Side-chain changes in a minibinder designed against RidA

The starting design was a 74-residue minibinder of helices and β-strands, and the modelling found no dependable way for it to sit on its target. That target was the enamine deaminase RidA from Nocardiopsaceae, a member of the YjgF/YER057c/UK114 family, which clears reactive enamine intermediates. All structures and binding effects described here were computed, and none should be taken as an experimental finding.

Target sequence: MDLTPHKIVNPLSLADPVGFAHALVVTPGRVVHVGGQVARRSDGKVTGEGVVQQFDRALGNVVEALRVAGADPGHVVDMRVHTTDMRGYRLNGNTLASVYRRHMGRHYPPMAVIGVTELIDPAALVQIVCTAVVPDVRDTADPGEDDETREMLEGIEESSGPVVSAGPGPEDPGDPREREPA

Starting design: GISRDDDRLSVIVKVKTKEEAEKLSEKAEKYLKDELDDDAFVIYYNNKGGWFVNINDLKSEENMDKVIKFVESQ

This is the structural model for those sequences.
């Protein structure tokens, strides 16, 4: 079963992507825009002791918005993460990768992580914005993708499977927790 | 310091070092699996020089109480 109904495109001419895709070709369907999610509880309060806990809750809020809108994480075609604490984000890259996988599985859409001066709620350290597309129920035609791209990906299938880092990783060169995929 | 988040059913533990966070995380994962049959998500992280372990998405408040007592015994 495919992790996404969309077509991930990682050109051979670009560096191997780690924790994201270079491009994605949308299978046409219903577009779902998820507004910026912060680590907001159901009572409206932003909570979490740092970027990791806030990322976890914000991404959970994204997934909940997707679910209610009739989508799931595999439908995500683009994601942007804004943080006021890029240092904390980099320091905790391995843990953030684990948190991402809990919510998104092994689906890595195109994405960016961007440091910002402030978010509108001063308690917020993280905001996540994404777009998803839920394909129409009609059958899609044969993808007809460039076979050269597919052949190169066969040669690096192992690197595209396990999560190494969802974003810039911390400098943690001996951490065995993330070394061996199941 | 141990605190709880009743909205999410999470236990949050402040520890002194990365090594303590790693060890507590391993012990908590084993306790969750072996004693509680709970698939709560355990993470540890640094925040402004402090180290934390979160045990997130516990199945019940009863399991939160058990986890808190487990952590206190460590």
């Amino acid at each position: 079963m495919d992790l996404t109904p969309h077509k991930i495109v990682n050109p051979l001419s670009l560096a191997d992507p780690v924790g994201f895709a270079h491009a994605l070709v949308v299978t046409p369907g219903r577009v779902v825009h998820v507004g910026g999610q912060v680590a907001r509880r159901s009572d409206g309060k932003v909570t979490g002791e740092g970027v990791v806990q806030q990322f976890d809750r914000a991404l959970g809020n994204v997934v909940e918005a997707l679910r209610v809108a009739g989508a799931d994480p595999g439908h995500v075609v683009d994601m942007r993460v804004h943080t006021t604490d890029m240092r904390g984000y980099r320091l905790n890259g391995n843990t953030l990768a684990s948190v991402y996988r809990r919510h998104m599985g092994r689906h890595y859409p195109p994405m960016a992580v961007i440091g910002v001066t402030e978010l509108i709620d001063p308690a917020a350290l993280v905001q996540i914005v994404c777009t998803a597309v839920v394909p129409d129920v009609r059958d899609t035609a044969d993808p007809g993708e460039d076979d050269e791209t597919r052949e190169m990906l066969e040669g690096i299938e192992e690197s595209s499977g396990p999560v190494v880092s969802a974003g810039p990783g911390p400098e943690d060169p001996g951490d065995p927790r993330e070394r061996e995929p199941a | 310091g141990i605190s709880r988040d009743d909205d999410r059913l999470s236990v949050i533990v402040k520890v002194k070092t990365k090594e303590e966070a790693e060890k507590l995380s391993e012990k908590a994962e084993k306790y969750l699996k072996d004693e509680l049959d709970d698939d709560a998500f355990v993470i540890y992280y640094n925040n402004k020089g402090g180290w934390f372990v979160n045990i997130n998405d516990l199945k019940s408040e009863e399991n939160m109480d058990k986890v808190i007592k487990f952590v206190e015994s460590q």

Each trial applied one or two substitutions to the running best, which at first was the starting design. Substitutions always refer to binder residues.

Trial 1. Bearing the R8H and Y45W substitutions, the binder was predicted to bind the target less strongly. R8H replaced a long, positive loop side chain with a shorter, mostly neutral ring, and Y45W exchanged a phenol on the third strand for a bulkier indole. Neither the variant nor its parent could be placed reliably, so no contact explained the loss, and neither substitution could be singled out. Both were dropped.

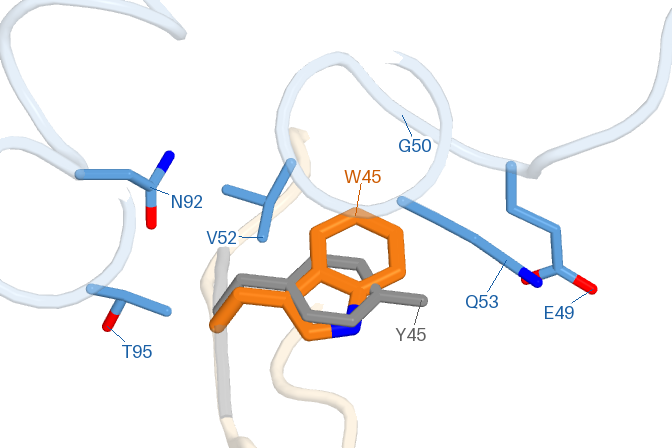
Y45W near target residues E49, V52, Q53 and T95, with the old side chain in gray, the new one in orange and the target's residues in blue. In every panel, a dashed line is a polar contact in that particular model; the discussion ignores those that don't recur across predictions.

Trial 2. The predicted affinity of the D5E and N47D variant, set against the running best, came out behind. D5E lengthened an acidic loop residue by one methylene, while N47D turned a neutral amide on the third strand into a negative carboxylate. The binder's position remained uncertain, leaving the cause open, and the pair was discarded.

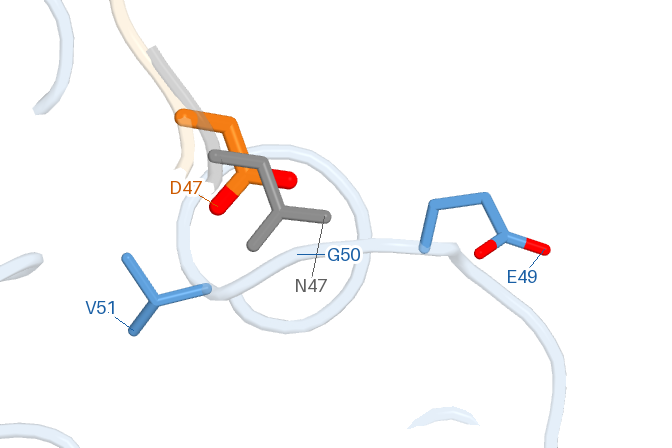
N47D with target residues E49, G50 and V51.

Trial 3. In simulations of the complex, the D7R variant was predicted to bind less favorably than the running best. This reversed one charge in the acidic run of binder residues D5, D6 and D7. The loop's negative charge may have been useful, but without a settled binding mode no partner could be identified. D7 was retained.

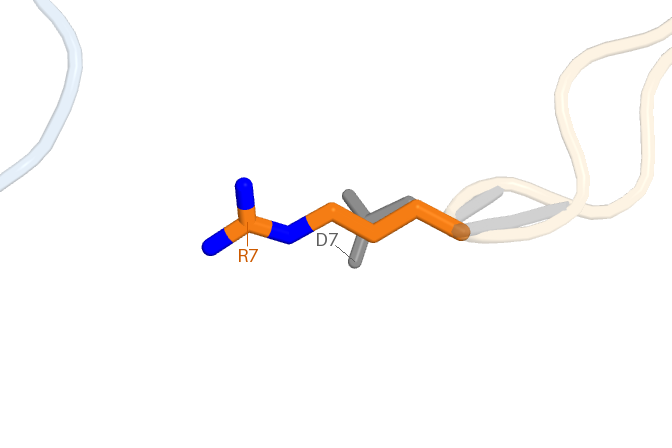
D7R, with the old binder laid onto the new pose and no target residue near enough to draw.

Trial 4. F41L: essentially no change in predicted binding. Leucine kept this third-strand position hydrophobic while removing its aromatic ring. Since neither version docked convincingly, the tie said little about what the position needed, and the starting design remained the running best.

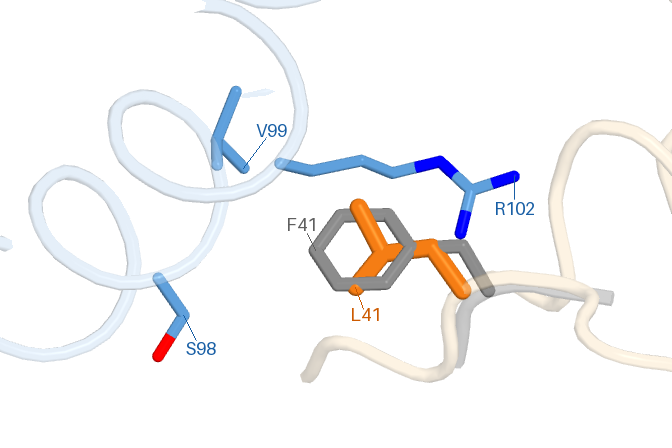
F41L with target residues S98, V99 and R102.

Trial 5. Applied to the running best, I12T with N46T favored binding in the model. A defined interface appeared for the first time. On the binder's second strand, T12 hydrogen-bonded to Q53 in a target helix; threonine keeps the β-branching of isoleucine but adds a hydroxyl suited to an amide partner. On the third strand, T46 made a backbone hydrogen bond to target N92. Because that bond involved the main chain, threonine's preference for strands may have mattered more there than its hydroxyl. The credit could not be divided, and both substitutions were carried forward.

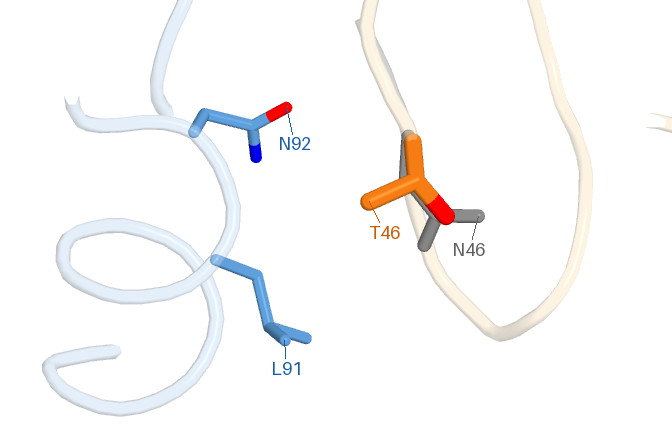
N46T with target residues L91 and N92.

Trial 6. Carrying T12K and Y45I, the binder was, in relation to the running best, severely impaired in predicted binding. Before the change, T12 and Y45 had both hydrogen-bonded to target Q53, and the Y45 ring had rested against V52 and Q53. Afterwards the binder had no reliable placement. Isoleucine lacks both the ring and the hydroxyl of tyrosine, and lysine is much longer than threonine, so the pair plausibly disrupted the grip on Q53 from two sides. Neither was kept.

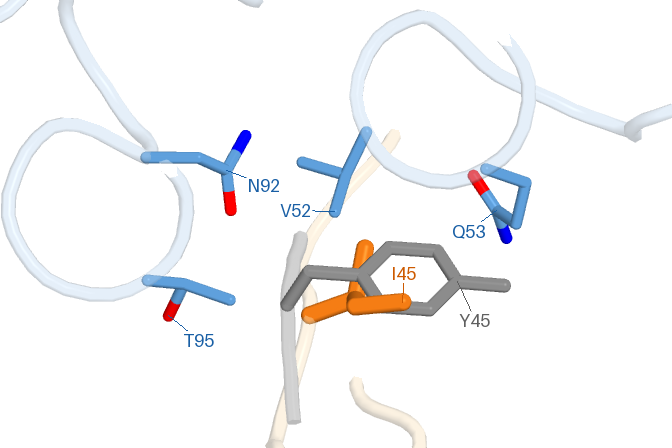
Y45I with target residues V52, Q53, N92 and T95.

Trial 7. With the T46P substitution, the binder was expected to bind the target less strongly. T46 had made a backbone hydrogen bond to target N92, whereas the proline variant no longer settled on the target. Proline has no amide hydrogen to donate and restricts the main chain, so it probably distorted a strand that needed its backbone for binding. T46 stayed.

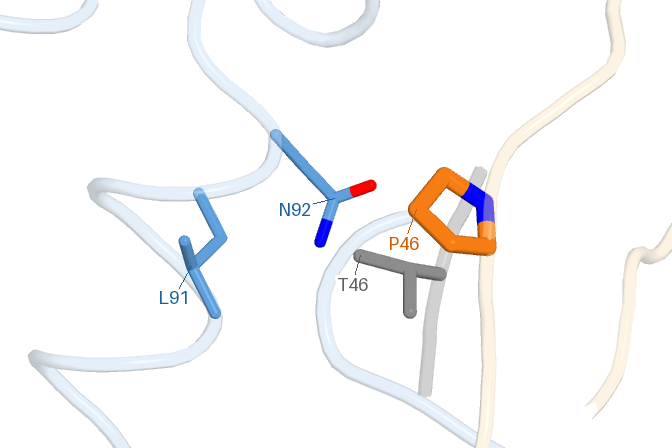
T46P with target residues L91 and N92.

Trial 8. The computed affinity of the T12I and N56Q variant came out about even with the running best. Restoring isoleucine at position 12 reduced the hydrogen bond with target Q53 to a glancing contact. On the fourth strand, N56 had only brushed target D56, and the longer glutamine formed a hydrogen bond with it. The binder also shifted, bringing its R8 close to the similarly charged target R57. Gains and losses may have cancelled, and the running best was unchanged. The hydroxyl at position 12 was evidently dispensable in this combination.

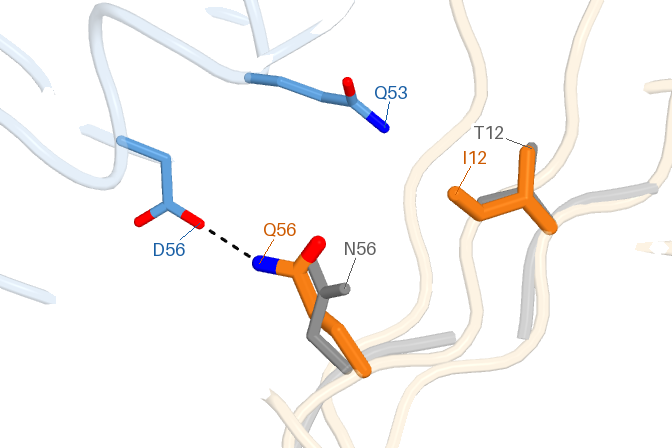
N56Q and T12I with target residues Q53 and D56, the old binder laid onto the new pose.

Trial 9. In the simulated complex, the N54Y variant was computed to bind far more favorably than the running best. N54, on the fourth strand, had scarcely reached target Q53. Tyrosine lay against both Q53 and D56 and hydrogen-bonded to D56. Those residues are about one helical turn apart, and a ring tipped with a hydroxyl seems well suited to covering them while satisfying the carboxylate. The binder moved as well, so that its Y45 packed against target E49 and hydrogen-bonded to both the side chain and the backbone of that residue. Binder I43 lost its contact with V99, and binder N47 its hydrogen bond to the E49 backbone, but the gains apparently outweighed these losses. N54Y was carried forward.

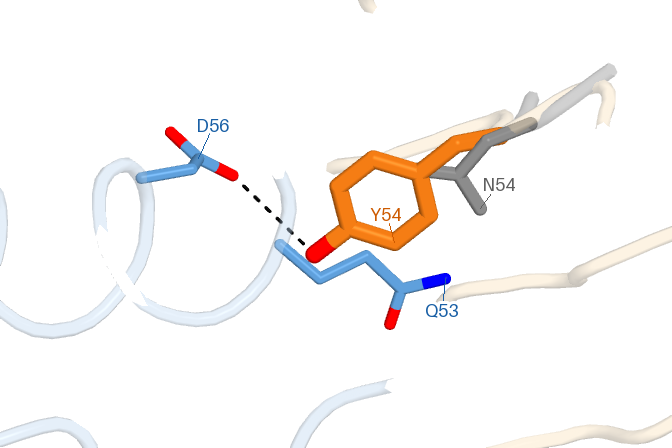
N54Y with target residues Q53 and D56.

Trial 10. F41M with I43V: a better binder, by prediction. Both positions lay on the third strand, facing a target helix. F41 had packed against target S98, V99 and R102, and M41 kept only the latter two. V43 rested on T95, as I43 had. The gain therefore came without new partners for either residue. A flexible methionine and a smaller valine may have fitted the helix more comfortably, although their effects were not separated. Both entered the running best.

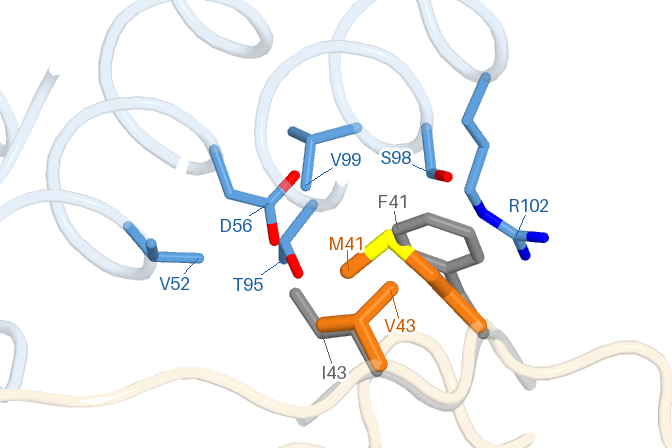
F41M and I43V with target residues including T95, S98, V99 and R102.

Trial 11. Introduced into the running best, K14R was roughly binding-neutral in the calculations. Neither lysine nor arginine at this second-strand position made a lasting contact with the target. The exchange preserved the positive charge and presumably left the interface with little to respond to. K14 was kept.

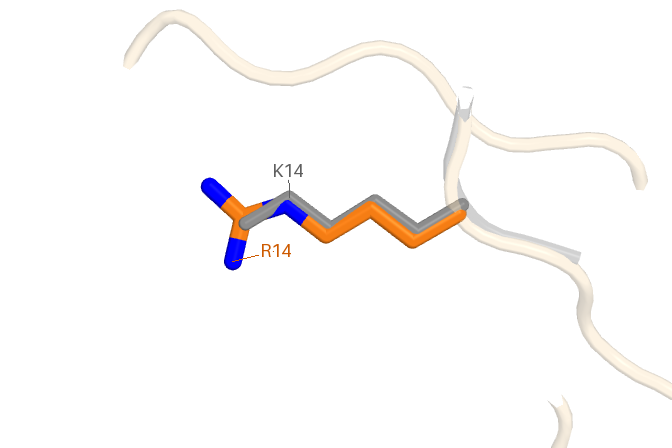
K14R, with no target residue close enough to be drawn.

Trial 12. Carrying D34E, the binder was about unchanged in predicted binding. This position in the binder's first helix had no persistent target partner before or after. The extra methylene preserved the negative charge and reached nothing new on the target, so the tie was unsurprising. The substitution was not adopted.

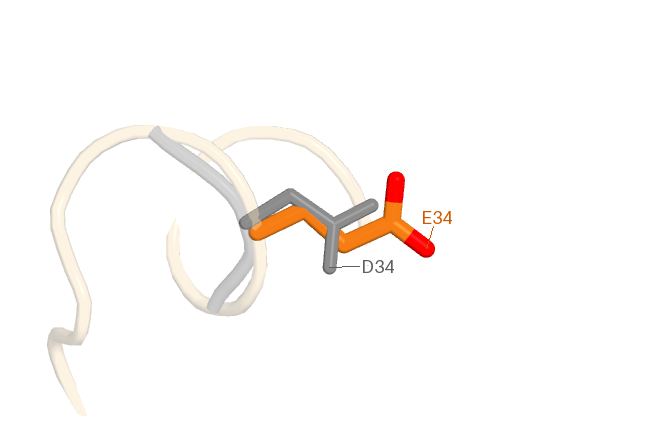
D34E, with no target residue within drawing range.

Trial 13. Bearing the T12H substitution, the binder was predicted to bind much less strongly. Histidine gave up the hydrogen bond to target Q53 and leaned on E49 instead. At the same time, binder Y45 lost its packing against E49 and its hydrogen bonds to the E49 side chain and to Q53. The imidazole probably intruded on space that Y45 needed. This reading fitted the other variants at position 12: β-branched isoleucine had been tolerated and long lysine had accompanied a large loss, though each came with a second substitution. T12 remained.

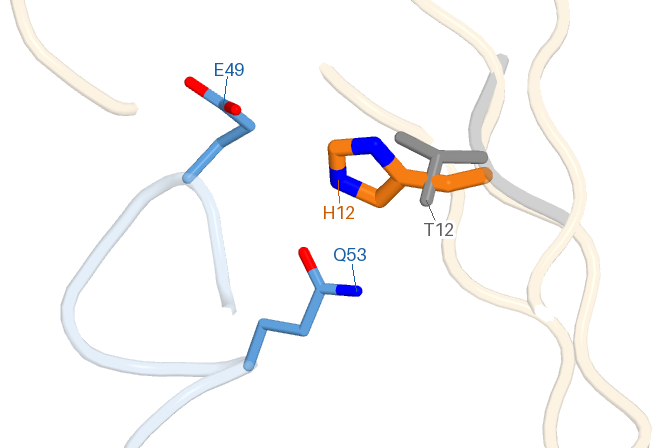
T12H with target residues E49 and Q53.

Trial 14. The modelled affinity of the M64Q variant, set against the running best, came out ahead. Neither the hydrophobic methionine nor the polar glutamine, in the binder's second helix, maintained contact with the target. Elsewhere, binder D6 gained a salt bridge with target R41. That bridge may have contributed, but the contacts did not show how a change at position 64 produced it. M64Q was carried forward.

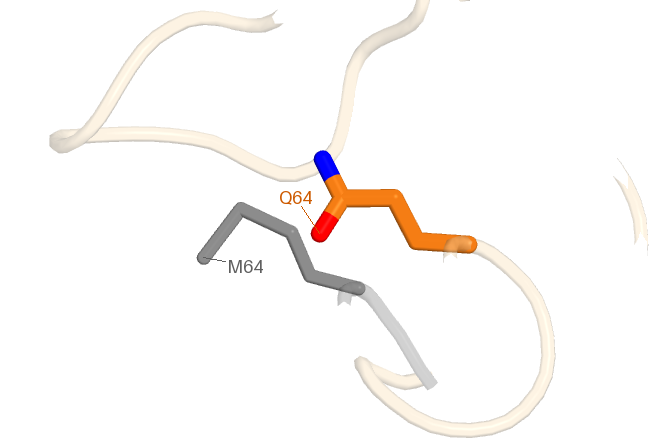
M64Q, with no target residue near enough to be shown.

Trial 15. In simulations, the D57E variant was predicted to bind less favorably than the running best. Binder D57, in a loop, had formed a salt bridge with target R102. Glutamate preserved that bridge but also came close to the negative target D56. The binder shifted, and its D6 lost the bridge to R41. The longer side chain thus seemed to bring repulsion without any new attraction, and D57 was retained.

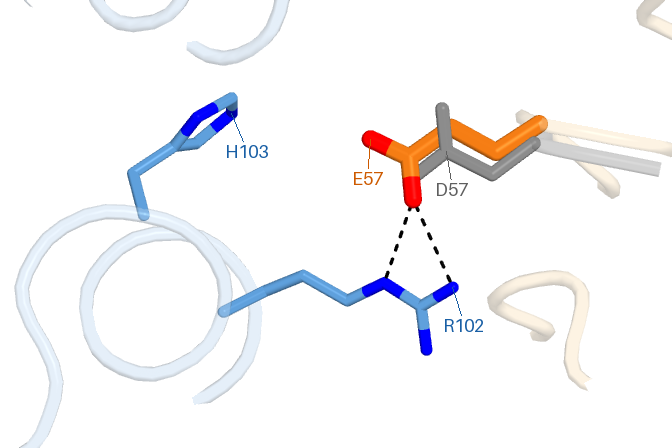
D57E with target residues R102 and H103.

The best design overall was the one from trial 14, carrying I12T, F41M, I43V, N46T, N54Y and M64Q. It was predicted to bind far better than the starting design, through a confidently modelled interface.

Final design: GISRDDDRLSVTVKVKTKEEAEKLSEKAEKYLKDELDDDAMVVYYTNKGGWFVYINDLKSEENQDKVIKFVESQ

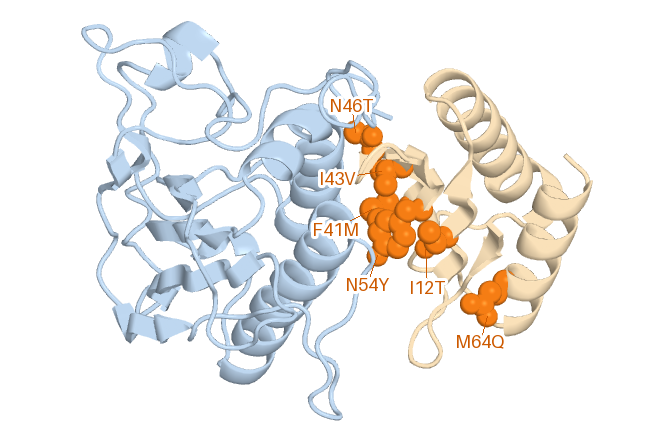
The whole final complex, with the target in pale blue, the binder in pale orange and the side chains that differ from the start as orange spheres.

The predictions favored a pair of binder tyrosines at the heart of this interface, Y45 against target E49, V52 and Q53, and Y54 against Q53 and D56. Each combined ring packing with hydrogen bonding. Around them, binder N47 and F52 met E49, binder N56 bonded to target D56, and a compact threonine at position 12 bonded to Q53. Along the third strand, the model favored moderately sized hydrophobic side chains, with M41 on target V99 and R102 and V43 on T95. It also used backbone hydrogen bonds, from binder Y44 to T95, T46 to N92 and D39 to R102.

Complementary charges completed the modelled site. Binder D5, D6 and D7 paired with target R41 and R57, binder D57 with R102, and binder R8 with target D56, although R8 also lay near the like charge of R57. The predictions argued against a bulky side chain at position 12, proline at 46 and the longer acid at 57. They also disfavored arginine at 7, tested before the binder had a defined position, and, on the evidence of paired substitutions only, replacing Y45 or placing an acid at 47.